Engineer: The site on this target is awkward. Histidine, tyrosine, valine and phenylalanine side chains offer greasy and aromatic surface, while a neighbouring loop of threonine and asparagine wants polar partners. A binder has to bury the first without stranding the second. The target is a DUF4177 domain-containing protein from Blastomonas, and the sequence may be only one domain of it. The binder is an antibody Fv, with H: for the heavy chain and L: for the light chain.

Target sequence: MRIPDSRPYPVNATRGDYAVQWEYKLVTETLNADQLNEFGADGWELVMVVSPAHYVFHYFFKRGLRD
Starting binder: VH: EVKLVESGGGLGQPGGSLRLSCATSGFTFEDHTMNWARQPPGKALEWLGFIRPKLIGETTEYSASVKGRFTISRDNSQGILYLQMNTLRAEDSATYYCARVGNNAIAYWGQGTSVTVSS VL: DVLMTQTPLSLPVSLGDQASISCRFSQSLLSEFGESYVEWYLQKSGQSPKLLIYKASNRFSGVPDRFSGSGSGTDFTLKISRVEAEDLGVYYCFQALLEDPTFGGGTKLEIK

Predicted complex (target, then binder):
Amino acid sequence: MRIPDSRPYPVNATRGDYAVQWEYKLVTETLNADQLNEFGADGWELVMVVSPAHYVFHYFFKRGLRD
Amino acid sequence: EVKLVESGGGLGQPGGSLRLSCATSGFTFEDHTMNWARQPPGKALEWLGFIRPKLIGETTEYSASVKGRFTISRDNSQGILYLQMNTLRAEDSATYYCARVGNNAIAYWGQGTSVTVSS
Amino acid sequence: DVLMTQTPLSLPVSLGDQASISCRFSQSLLSEFGESYVEWYLQKSGQSPKLLIYKASNRFSGVPDRFSGSGSGTDFTLKISRVEAEDLGVYYCFQALLEDPTFGGGTKLEIK
């Protein structure tokens, strides 16, 4: 099954007191637990889920770029 | 193959109750939003409500036409969706459909079960 | 409440004709993310509805490419480029964005 295409957009943190650069991904299709775990295994942290319409869900993930 | 089979329709009395069931197979039931809709004879489709997946808390929403009278529930272990219809009215006479969301739309529909509320 | 108008109520055609069905709304169906949650369904006589189009313009799996959806905001159109006998029945538009999801009144596609 193909995970919906939402390419990450890196956001840099200030080096003085926070050393992690983040990339972000938006997924606009409903995900089940197995699919969420696949994202997790690939290093993505779920940040937020929103519902822009009835029975529609959008998922925001972040992942560190450091390694 | 996604399958949805409604049952429990029949003749009801005004002010009475009926409970409809929707037996499902061919997918992991607890992962999906499930809907009820109805169609009075010779009339347009009407959305009634839905119940969210287990992961999202199984919360429900209802159309104004049935809110407070109808209750949607799900048995995730058996893969069965329910519609409890209380305080029946003549205008509740319709074919009732259960349906599953796919592709952010109401993609899979059962064959329907007929409810007639005598007036 | 969203006012929703599906036209025409009846659309007589000959096989091979192009058919066009309209759905108009009193409020925009454009989400905050730029998506329109408008769906099109076909219900053949004695059958349950079948999904044709989701998010205004995407064909559902198995739907022939003679079906196309278009529009944004308040005006949406379903087109059938060459009507076949299997396309006859009642078409419904449906919106899922606003308070109560609602179906249009239906359009009966029938032979002249």

Analyst: Residues are numbered sequentially along each chain, not by an antibody scheme. Structures and outcomes alike are computed; nothing here has been measured in the laboratory. Each variant is built on the current lead, and its replacements are kept only if it is predicted to bind better. In the starting model, the light chain covers target Val50 to His58 and Phe60, while the heavy chain reaches Tyr55, Phe57 and the loop around Asn32.

Engineer: Take H:A105M, L:F33M, L:A96F and L:P101K together. H:Ala105 grazes target Tyr55. L:Phe33 sits against Val50, Pro52, His58 and Phe60. L:Ala96 contacts Tyr55 and pairs backbone to backbone with His54, which L:Pro101 also touches. How does this variant stack up against the current lead on binding?

Analyst: Far behind it, by prediction, so the lead stands. The model gives no trustworthy placement for the new side chains. Losing the aromatic ring at L:33 may contribute, but four replacements can't be separated.

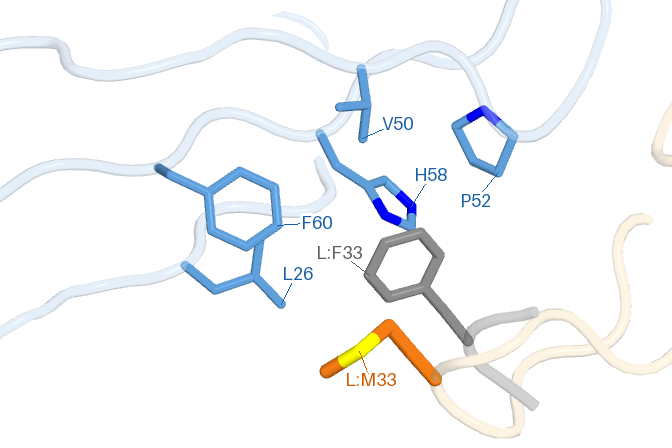
L:F33M beside target Val50, Pro52, His58 and Phe60, with the old side chain gray, the new one orange and the target's residues blue. Each close-up shows one of several predicted models, with close polar atoms joined by dashes; the discussion ignores those that don't recur across predictions.

Engineer: Next, H:V101L, H:N104G, L:Y37I and L:P101L. H:Val101 packs against Tyr55. H:Asn104 hydrogen-bonds to the backbone of Thr28 and touches Val56. L:Tyr37 covers Ala53 and Val56, and L:Pro101 meets His54. How does binding shift, if at all?

Analyst: It is predicted to shift downward, and none of the four is kept. The new contacts can't be read with confidence. Isoleucine lacks tyrosine's ring at L:37, which may matter, though the blame can't be assigned.

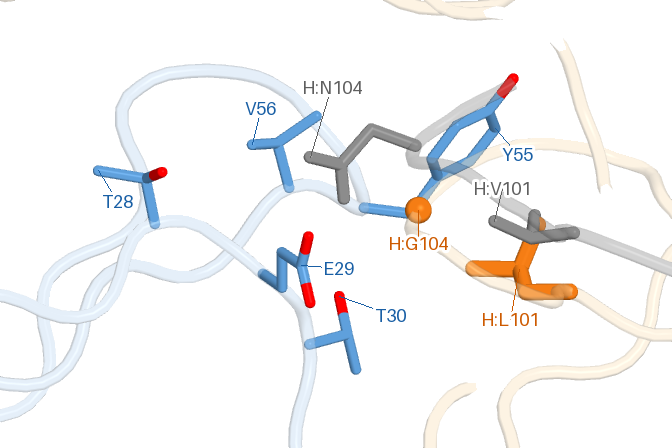
H:N104G and H:V101L near target Thr28, Thr30, Tyr55 and Val56.

Engineer: Now a single replacement, H:D31Q. H:Asp31 hydrogen-bonds to target Asn32 and packs against it. Does the variant outperform the current lead?

Analyst: No, it is predicted to underperform, and aspartate stays. The modelled position of H:Gln31 is too uncertain to interpret. Glutamine is longer and uncharged, so it may not reproduce aspartate's fit to Asn32.

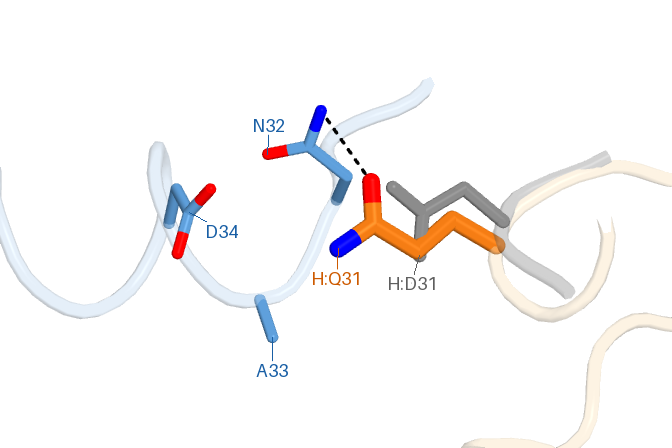
H:D31Q near target Asn32 and Ala33.

Engineer: Would H:L55I with L:F33L make the binder better? H:Leu55 packs against Asn32, and L:Phe33 lies against Val50, Pro52, His58 and Phe60.

Analyst: Probably not; the prediction looks worse, and both replacements are dropped. H:Ile55 moves its contact to Ala33, while L:Leu33 keeps only His58. The smaller, non-aromatic leucine probably covers less of the greasy surface, although the pair was changed together.

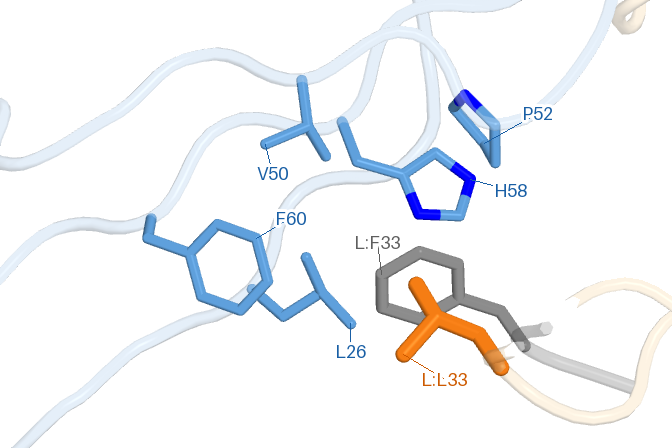
L:F33L beside target Val50, Pro52, His58 and Phe60.

Engineer: Consider L:F33E with L:L97I. L:Phe33 has the same four neighbours, and L:Leu97 packs against Ala53. How does that variant compare with the current lead?

Analyst: Behind it, according to the prediction, so the lead is unchanged. Neither new side chain has a reliable modelled contact. A negative charge at L:33 is likely a poor match for greasy surroundings, but L:L97I may also contribute.

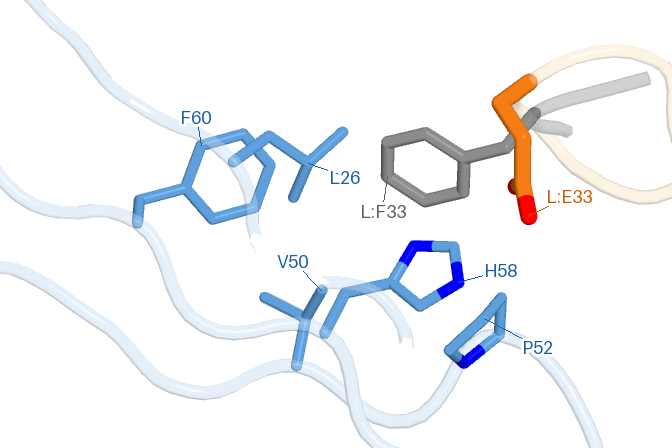
L:F33E beside target Val50, Pro52, His58 and Phe60.

Engineer: What happens to binding with H:T33E, H:I56V, H:V101F and L:L97A? H:Thr33 and H:Val101 both pack against Tyr55, H:Ile56 against Phe57, and L:Leu97 against Ala53.

Analyst: It is predicted to shift sharply downward, and all four are discarded. The computed complex is too uncertain to show what replaces the old contacts. Putting a charged glutamate where threonine met Tyr55 may hurt, but this variant doesn't isolate it.

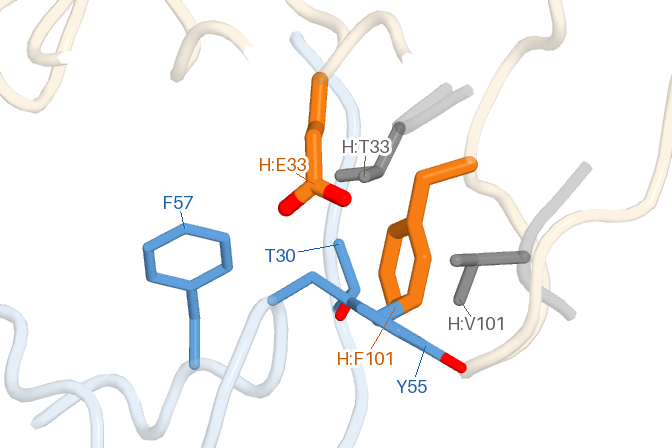
H:T33E and H:V101F near target Tyr55 and Phe57.

Engineer: Does H:N104D with L:A96I outperform the current lead? H:Asn104 bonds to the Thr28 backbone and touches Val56; L:Ala96 packs against Tyr55 and pairs through its backbone with His54.

Analyst: No, the two are predicted to perform alike, so neither replacement is carried forward. L:Ile96 keeps the backbone pairing and packs on Ala53, His54 and Tyr55. H:Asp104 keeps Val56 but loses the Thr28 bond. Elsewhere, H:Leu55 gains Leu36 and L:Phe94 loses Tyr55. These gains and losses may offset one another.

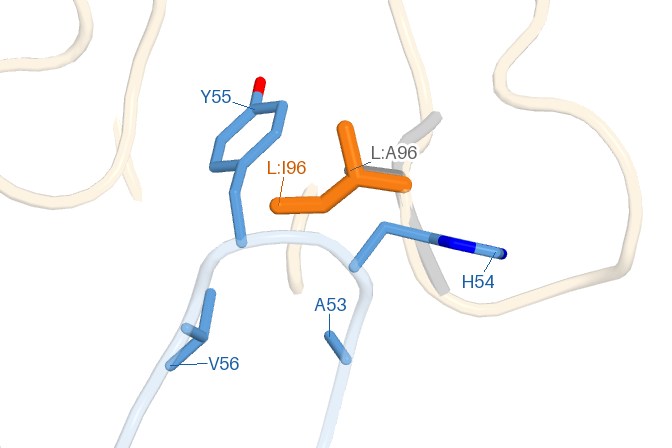
L:A96I near target Ala53, His54, Tyr55 and Val56.

Engineer: Would H:L55I with L:Y37F make the binder better? H:Leu55 packs against Asn32, and L:Tyr37 against Ala53 and Val56.

Analyst: Probably not; predicted binding looks unchanged, and the lead keeps leucine and tyrosine. H:Ile55 moves to Ala33, while L:Phe37 keeps both old contacts and adds Pro52. The ring at L:37 may matter more than the hydroxyl.

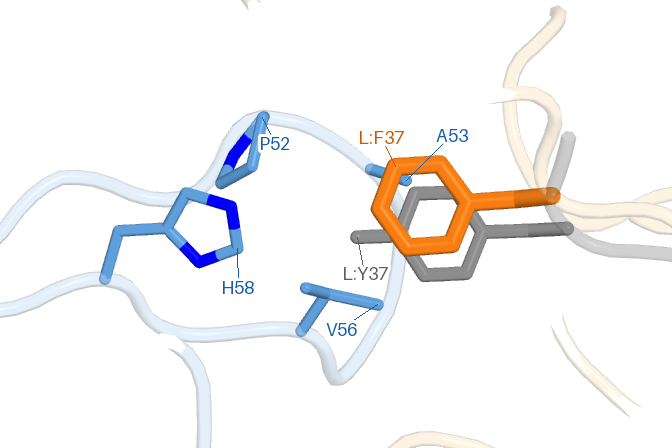
L:Y37F near target Pro52, Ala53 and Val56.

Engineer: How do H:V101M, L:F33H, L:E99H and L:P101Q stack up together? H:Val101 packs on Tyr55, and L:Phe33 on Val50, Pro52, His58 and Phe60. L:Glu99 only brushes His54, which L:Pro101 packs against.

Analyst: Far behind the current lead, by prediction, and nothing is kept. The model can't settle on a believable arrangement. Histidine at L:33 is smaller and more polar than phenylalanine, a plausible handicap in a greasy spot, but the other three changes cloud the result.

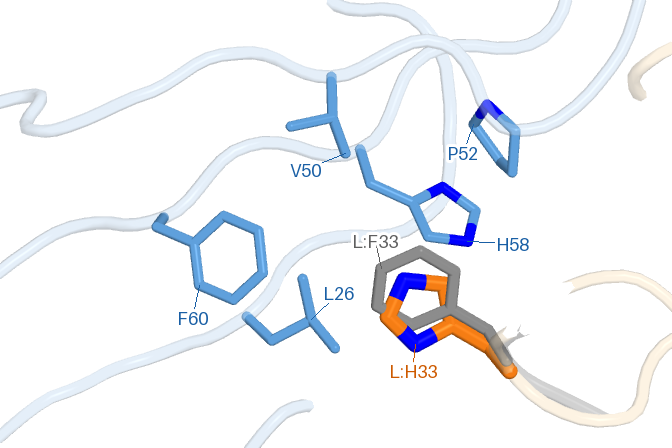
L:F33H, laid onto the earlier design's pose, beside target Val50, Pro52, His58 and Phe60.

Engineer: And if H:N104D is paired with H:I106M, does binding shift? H:Asn104 holds the Thr28 backbone and touches Val56; H:Ile106 packs against Tyr55.

Analyst: Downward, the prediction says, so both old residues remain. H:Asp104 keeps Val56 without the Thr28 bond, and H:Met106 merely grazes Tyr55. The hydrogen bond from L:Glu35 to His58 also disappears. Those losses fit the weaker prediction, without showing which replacement is responsible.

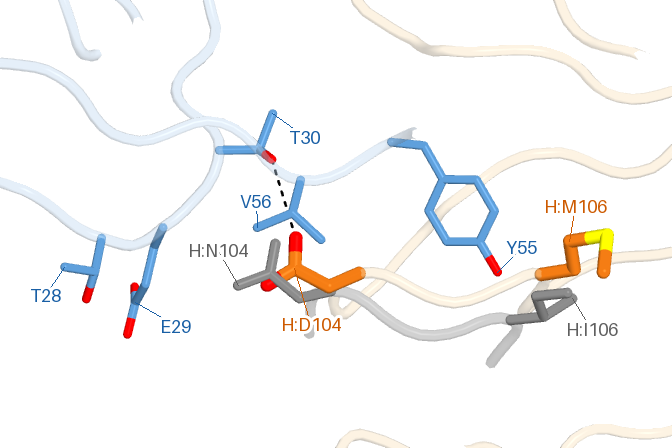
H:N104D and H:I106M near target Thr28, Thr30, Tyr55 and Val56.

Engineer: Does H:F50K with H:A105G outperform the current lead? H:Phe50 packs against His54 and Tyr55, while H:Ala105 grazes Tyr55.

Analyst: No, it is predicted to underperform by a wide margin, and the lead stands. No dependable new contacts emerge. Lysine swaps an aromatic ring for a charged chain beside His54 and Tyr55, a likely mismatch, though H:A105G came with it.

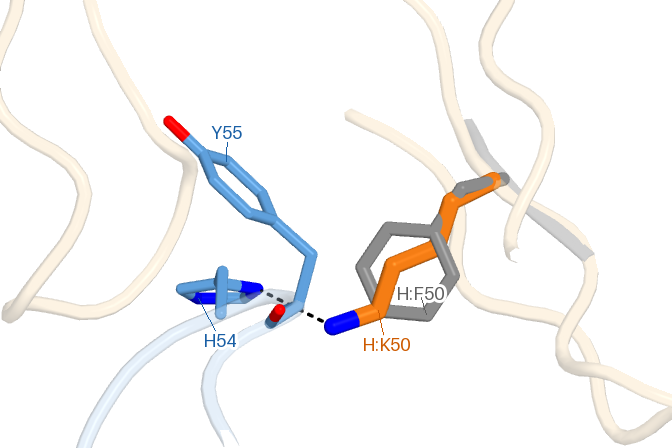
H:F50K near target His54 and Tyr55.

Engineer: Would H:P53L with L:A96I make the binder better? H:Pro53 has no steady target contact. L:Ala96 packs against Tyr55 and pairs through its backbone with His54.

Analyst: Probably, yes: it is predicted to bind better and becomes the current lead, with both replacements kept. H:Leu53 now packs against Thr30. L:Ile96 covers Ala53 and Tyr55 and retains the His54 pairing. H:Leu55 gains Leu36, while L:Phe94 loses Tyr55. Added greasy surface may help, but the two contributions aren't separated.

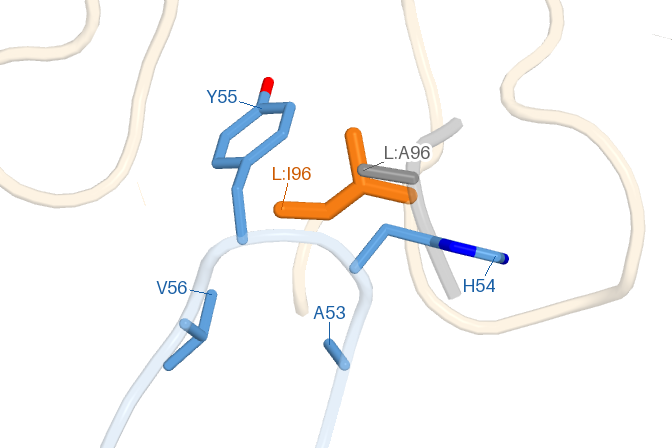
L:A96I near target Ala53, His54, Tyr55 and Val56.

Engineer: On that lead, how does H:I56M alone stack up? H:Ile56 packs against target Phe57.

Analyst: Ahead of it, by prediction, so H:Met56 joins the lead. It packs against the same Phe57, so the listed contacts don't explain the gain. Methionine's longer, more flexible chain may simply fit that ring better.

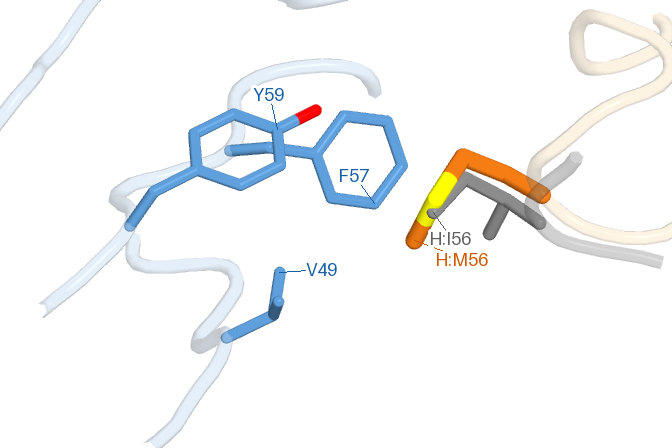
H:I56M near target Val49 and Phe57.

Engineer: How might binding shift with H:R52Y, H:N103K, H:N104D and L:P101L? H:Arg52 grazes Phe57, and H:Asn103 grazes Glu29. H:Asn104 bonds to the Thr28 backbone and touches Val56, while L:Pro101 packs against His54.

Analyst: It is predicted to shift upward, and all four enter the lead. H:Tyr52 packs on Tyr55 and Phe57. H:Asp104 bonds to Thr30 and keeps Val56, and L:Leu101 covers His54 and Tyr55. H:Lys103 makes no steady contact, and H:Glu61 loses its bond to His54. The extra aromatic and greasy contact may outweigh that loss, but no single replacement earns the credit.

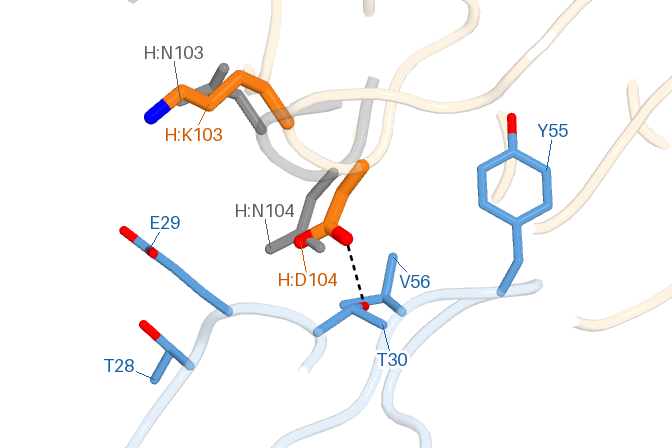
H:N104D and H:N103K near target Thr28, Glu29, Thr30 and Val56.

Engineer: Does H:D104G with L:E99Q outperform this lead? H:Asp104 bonds to Thr30 and packs on Val56; L:Glu99 bonds to His54 through its own backbone.

Analyst: No, they are predicted to perform alike, and the lead keeps aspartate and glutamate. H:Gly104 only skims Tyr55 and Val56, but H:Lys103 gains a salt bridge with Glu29 and L:Tyr37 adds Pro52. L:Gln99 preserves the backbone bond. The new contacts may compensate for the lost side chain.

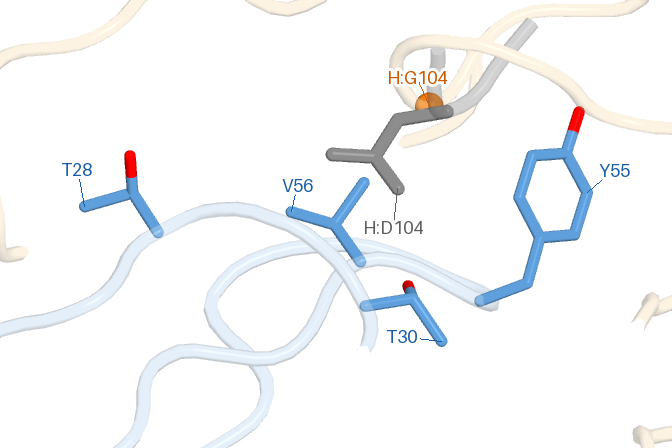
H:D104G near target Thr28, Thr30, Tyr55 and Val56.

Engineer: Would H:L55V, H:I106F, L:L97G and L:L101V make it better? H:Leu55 packs on Asn32, Ala33 and Leu36, and H:Ile106 grazes Tyr55. L:Leu97 packs on Ala53, and L:Leu101 on His54 and Tyr55.

Analyst: Probably not; it is predicted to be worse, and none is adopted. H:Val55 keeps its neighbours and H:Phe106 packs on Tyr55, yet L:Gly97 only skims Pro52 and Ala53, and L:Val101 loses Tyr55. L:Phe33 gains Leu26 and L:Tyr37 gains Pro52, but L:Glu35 loses its bond to His58. Trimming greasy side chains may cost more than the new contacts return, although the four effects are tangled.

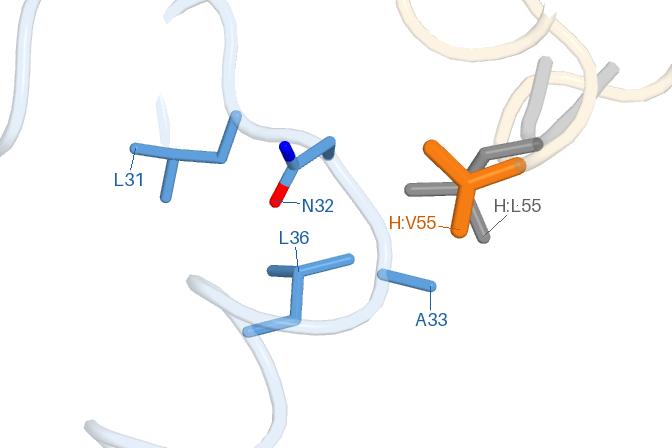
H:L55V near target Asn32, Ala33 and Leu36.

Engineer: How does L:E99D alone compare with the current lead? L:Glu99 uses its backbone to hydrogen-bond with His54.

Analyst: Roughly level, by prediction, so glutamate stays. L:Asp99 makes the same backbone bond, which probably explains why shortening the side chain matters little.

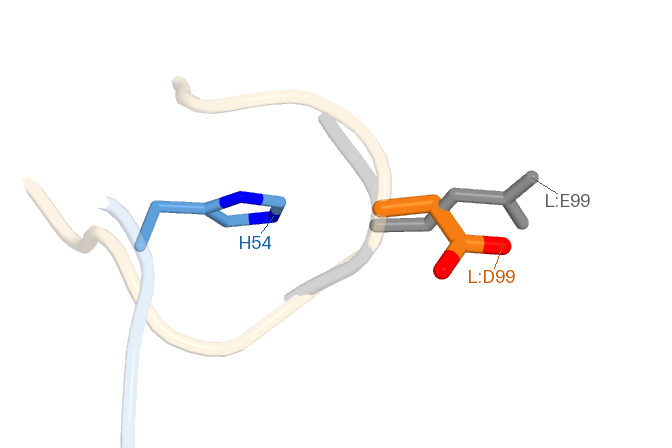
L:E99D near target His54.

Engineer: Does adding H:I106M to L:E99D shift binding? H:Ile106 grazes Tyr55, and L:Glu99 holds His54 through its backbone.

Analyst: It isn't predicted to shift, and neither replacement is kept. H:Met106 still grazes Tyr55, while L:Asp99 now only brushes His54. H:106 contributes little contact in this lead, which may be why methionine is tolerated there.

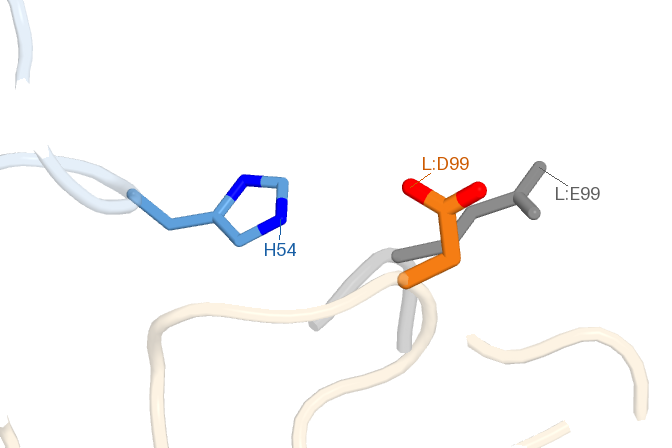
L:E99D near target His54.

Engineer: Which design finishes as the overall best?

Analyst: The lead carrying H:R52Y, H:P53L, H:I56M, H:N103K, H:N104D, L:A96I and L:P101L. It is predicted to bind far better than the starting design, with moderate confidence in its modelled interface.

Final binder: VH: EVKLVESGGGLGQPGGSLRLSCATSGFTFEDHTMNWARQPPGKALEWLGFIYLKLMGETTEYSASVKGRFTISRDNSQGILYLQMNTLRAEDSATYYCARVGKDAIAYWGQGTSVTVSS VL: DVLMTQTPLSLPVSLGDQASISCRFSQSLLSEFGESYVEWYLQKSGQSPKLLIYKASNRFSGVPDRFSGSGSGTDFTLKISRVEAEDLGVYYCFQILLEDLTFGGGTKLEIK

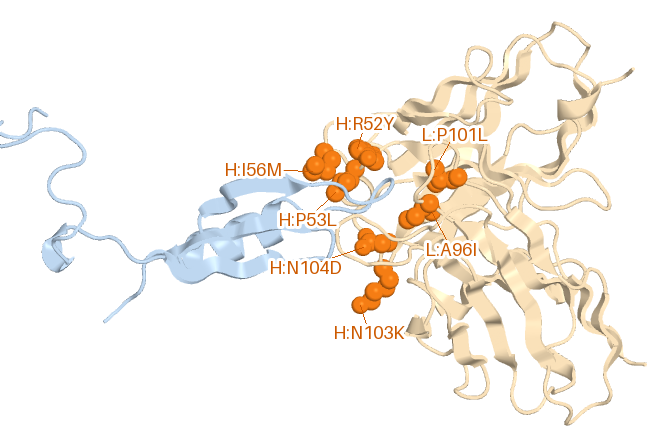
The whole final complex, with the target pale blue, the binder pale orange and the side chains that differ from the start shown as orange spheres.

Engineer: What, then, does this target want from a binder?

Analyst: The predictions favor broad greasy and aromatic cover with a few well-placed polar contacts. At L:33, keep phenylalanine against Val50, Pro52, His58 and Phe60: methionine, leucine, glutamate and histidine all appear in weaker variants, though never alone. L:37 favors an aromatic ring, and phenylalanine seems tolerated there. H:Phe50 suits His54 and Tyr55; avoid lysine, with the caveat that it was tested alongside another change.

Around Tyr55 and Phe57, H:Tyr52 and H:Met56 are favored, and only the methionine has support as a single replacement. Isoleucine at L:96 and leucine at H:53 and L:101 extend the greasy cover in the best design, but their separate values are unknown. Leucine at L:97 is also the safer choice, since isoleucine, alanine and glycine occur only in weaker combinations.

For the polar loop, keep H:Asp31 beside Asn32; glutamine is predicted to be worse there on its own. H:104 is more forgiving: aspartate belongs to the best design, yet glycine can be level when other contacts change. At L:99 the backbone bond to His54 appears to matter more than the exact side chain, as aspartate and glutamine both give level predictions. Above all, avoid putting charge into the greasy contacts or trimming several of them at once.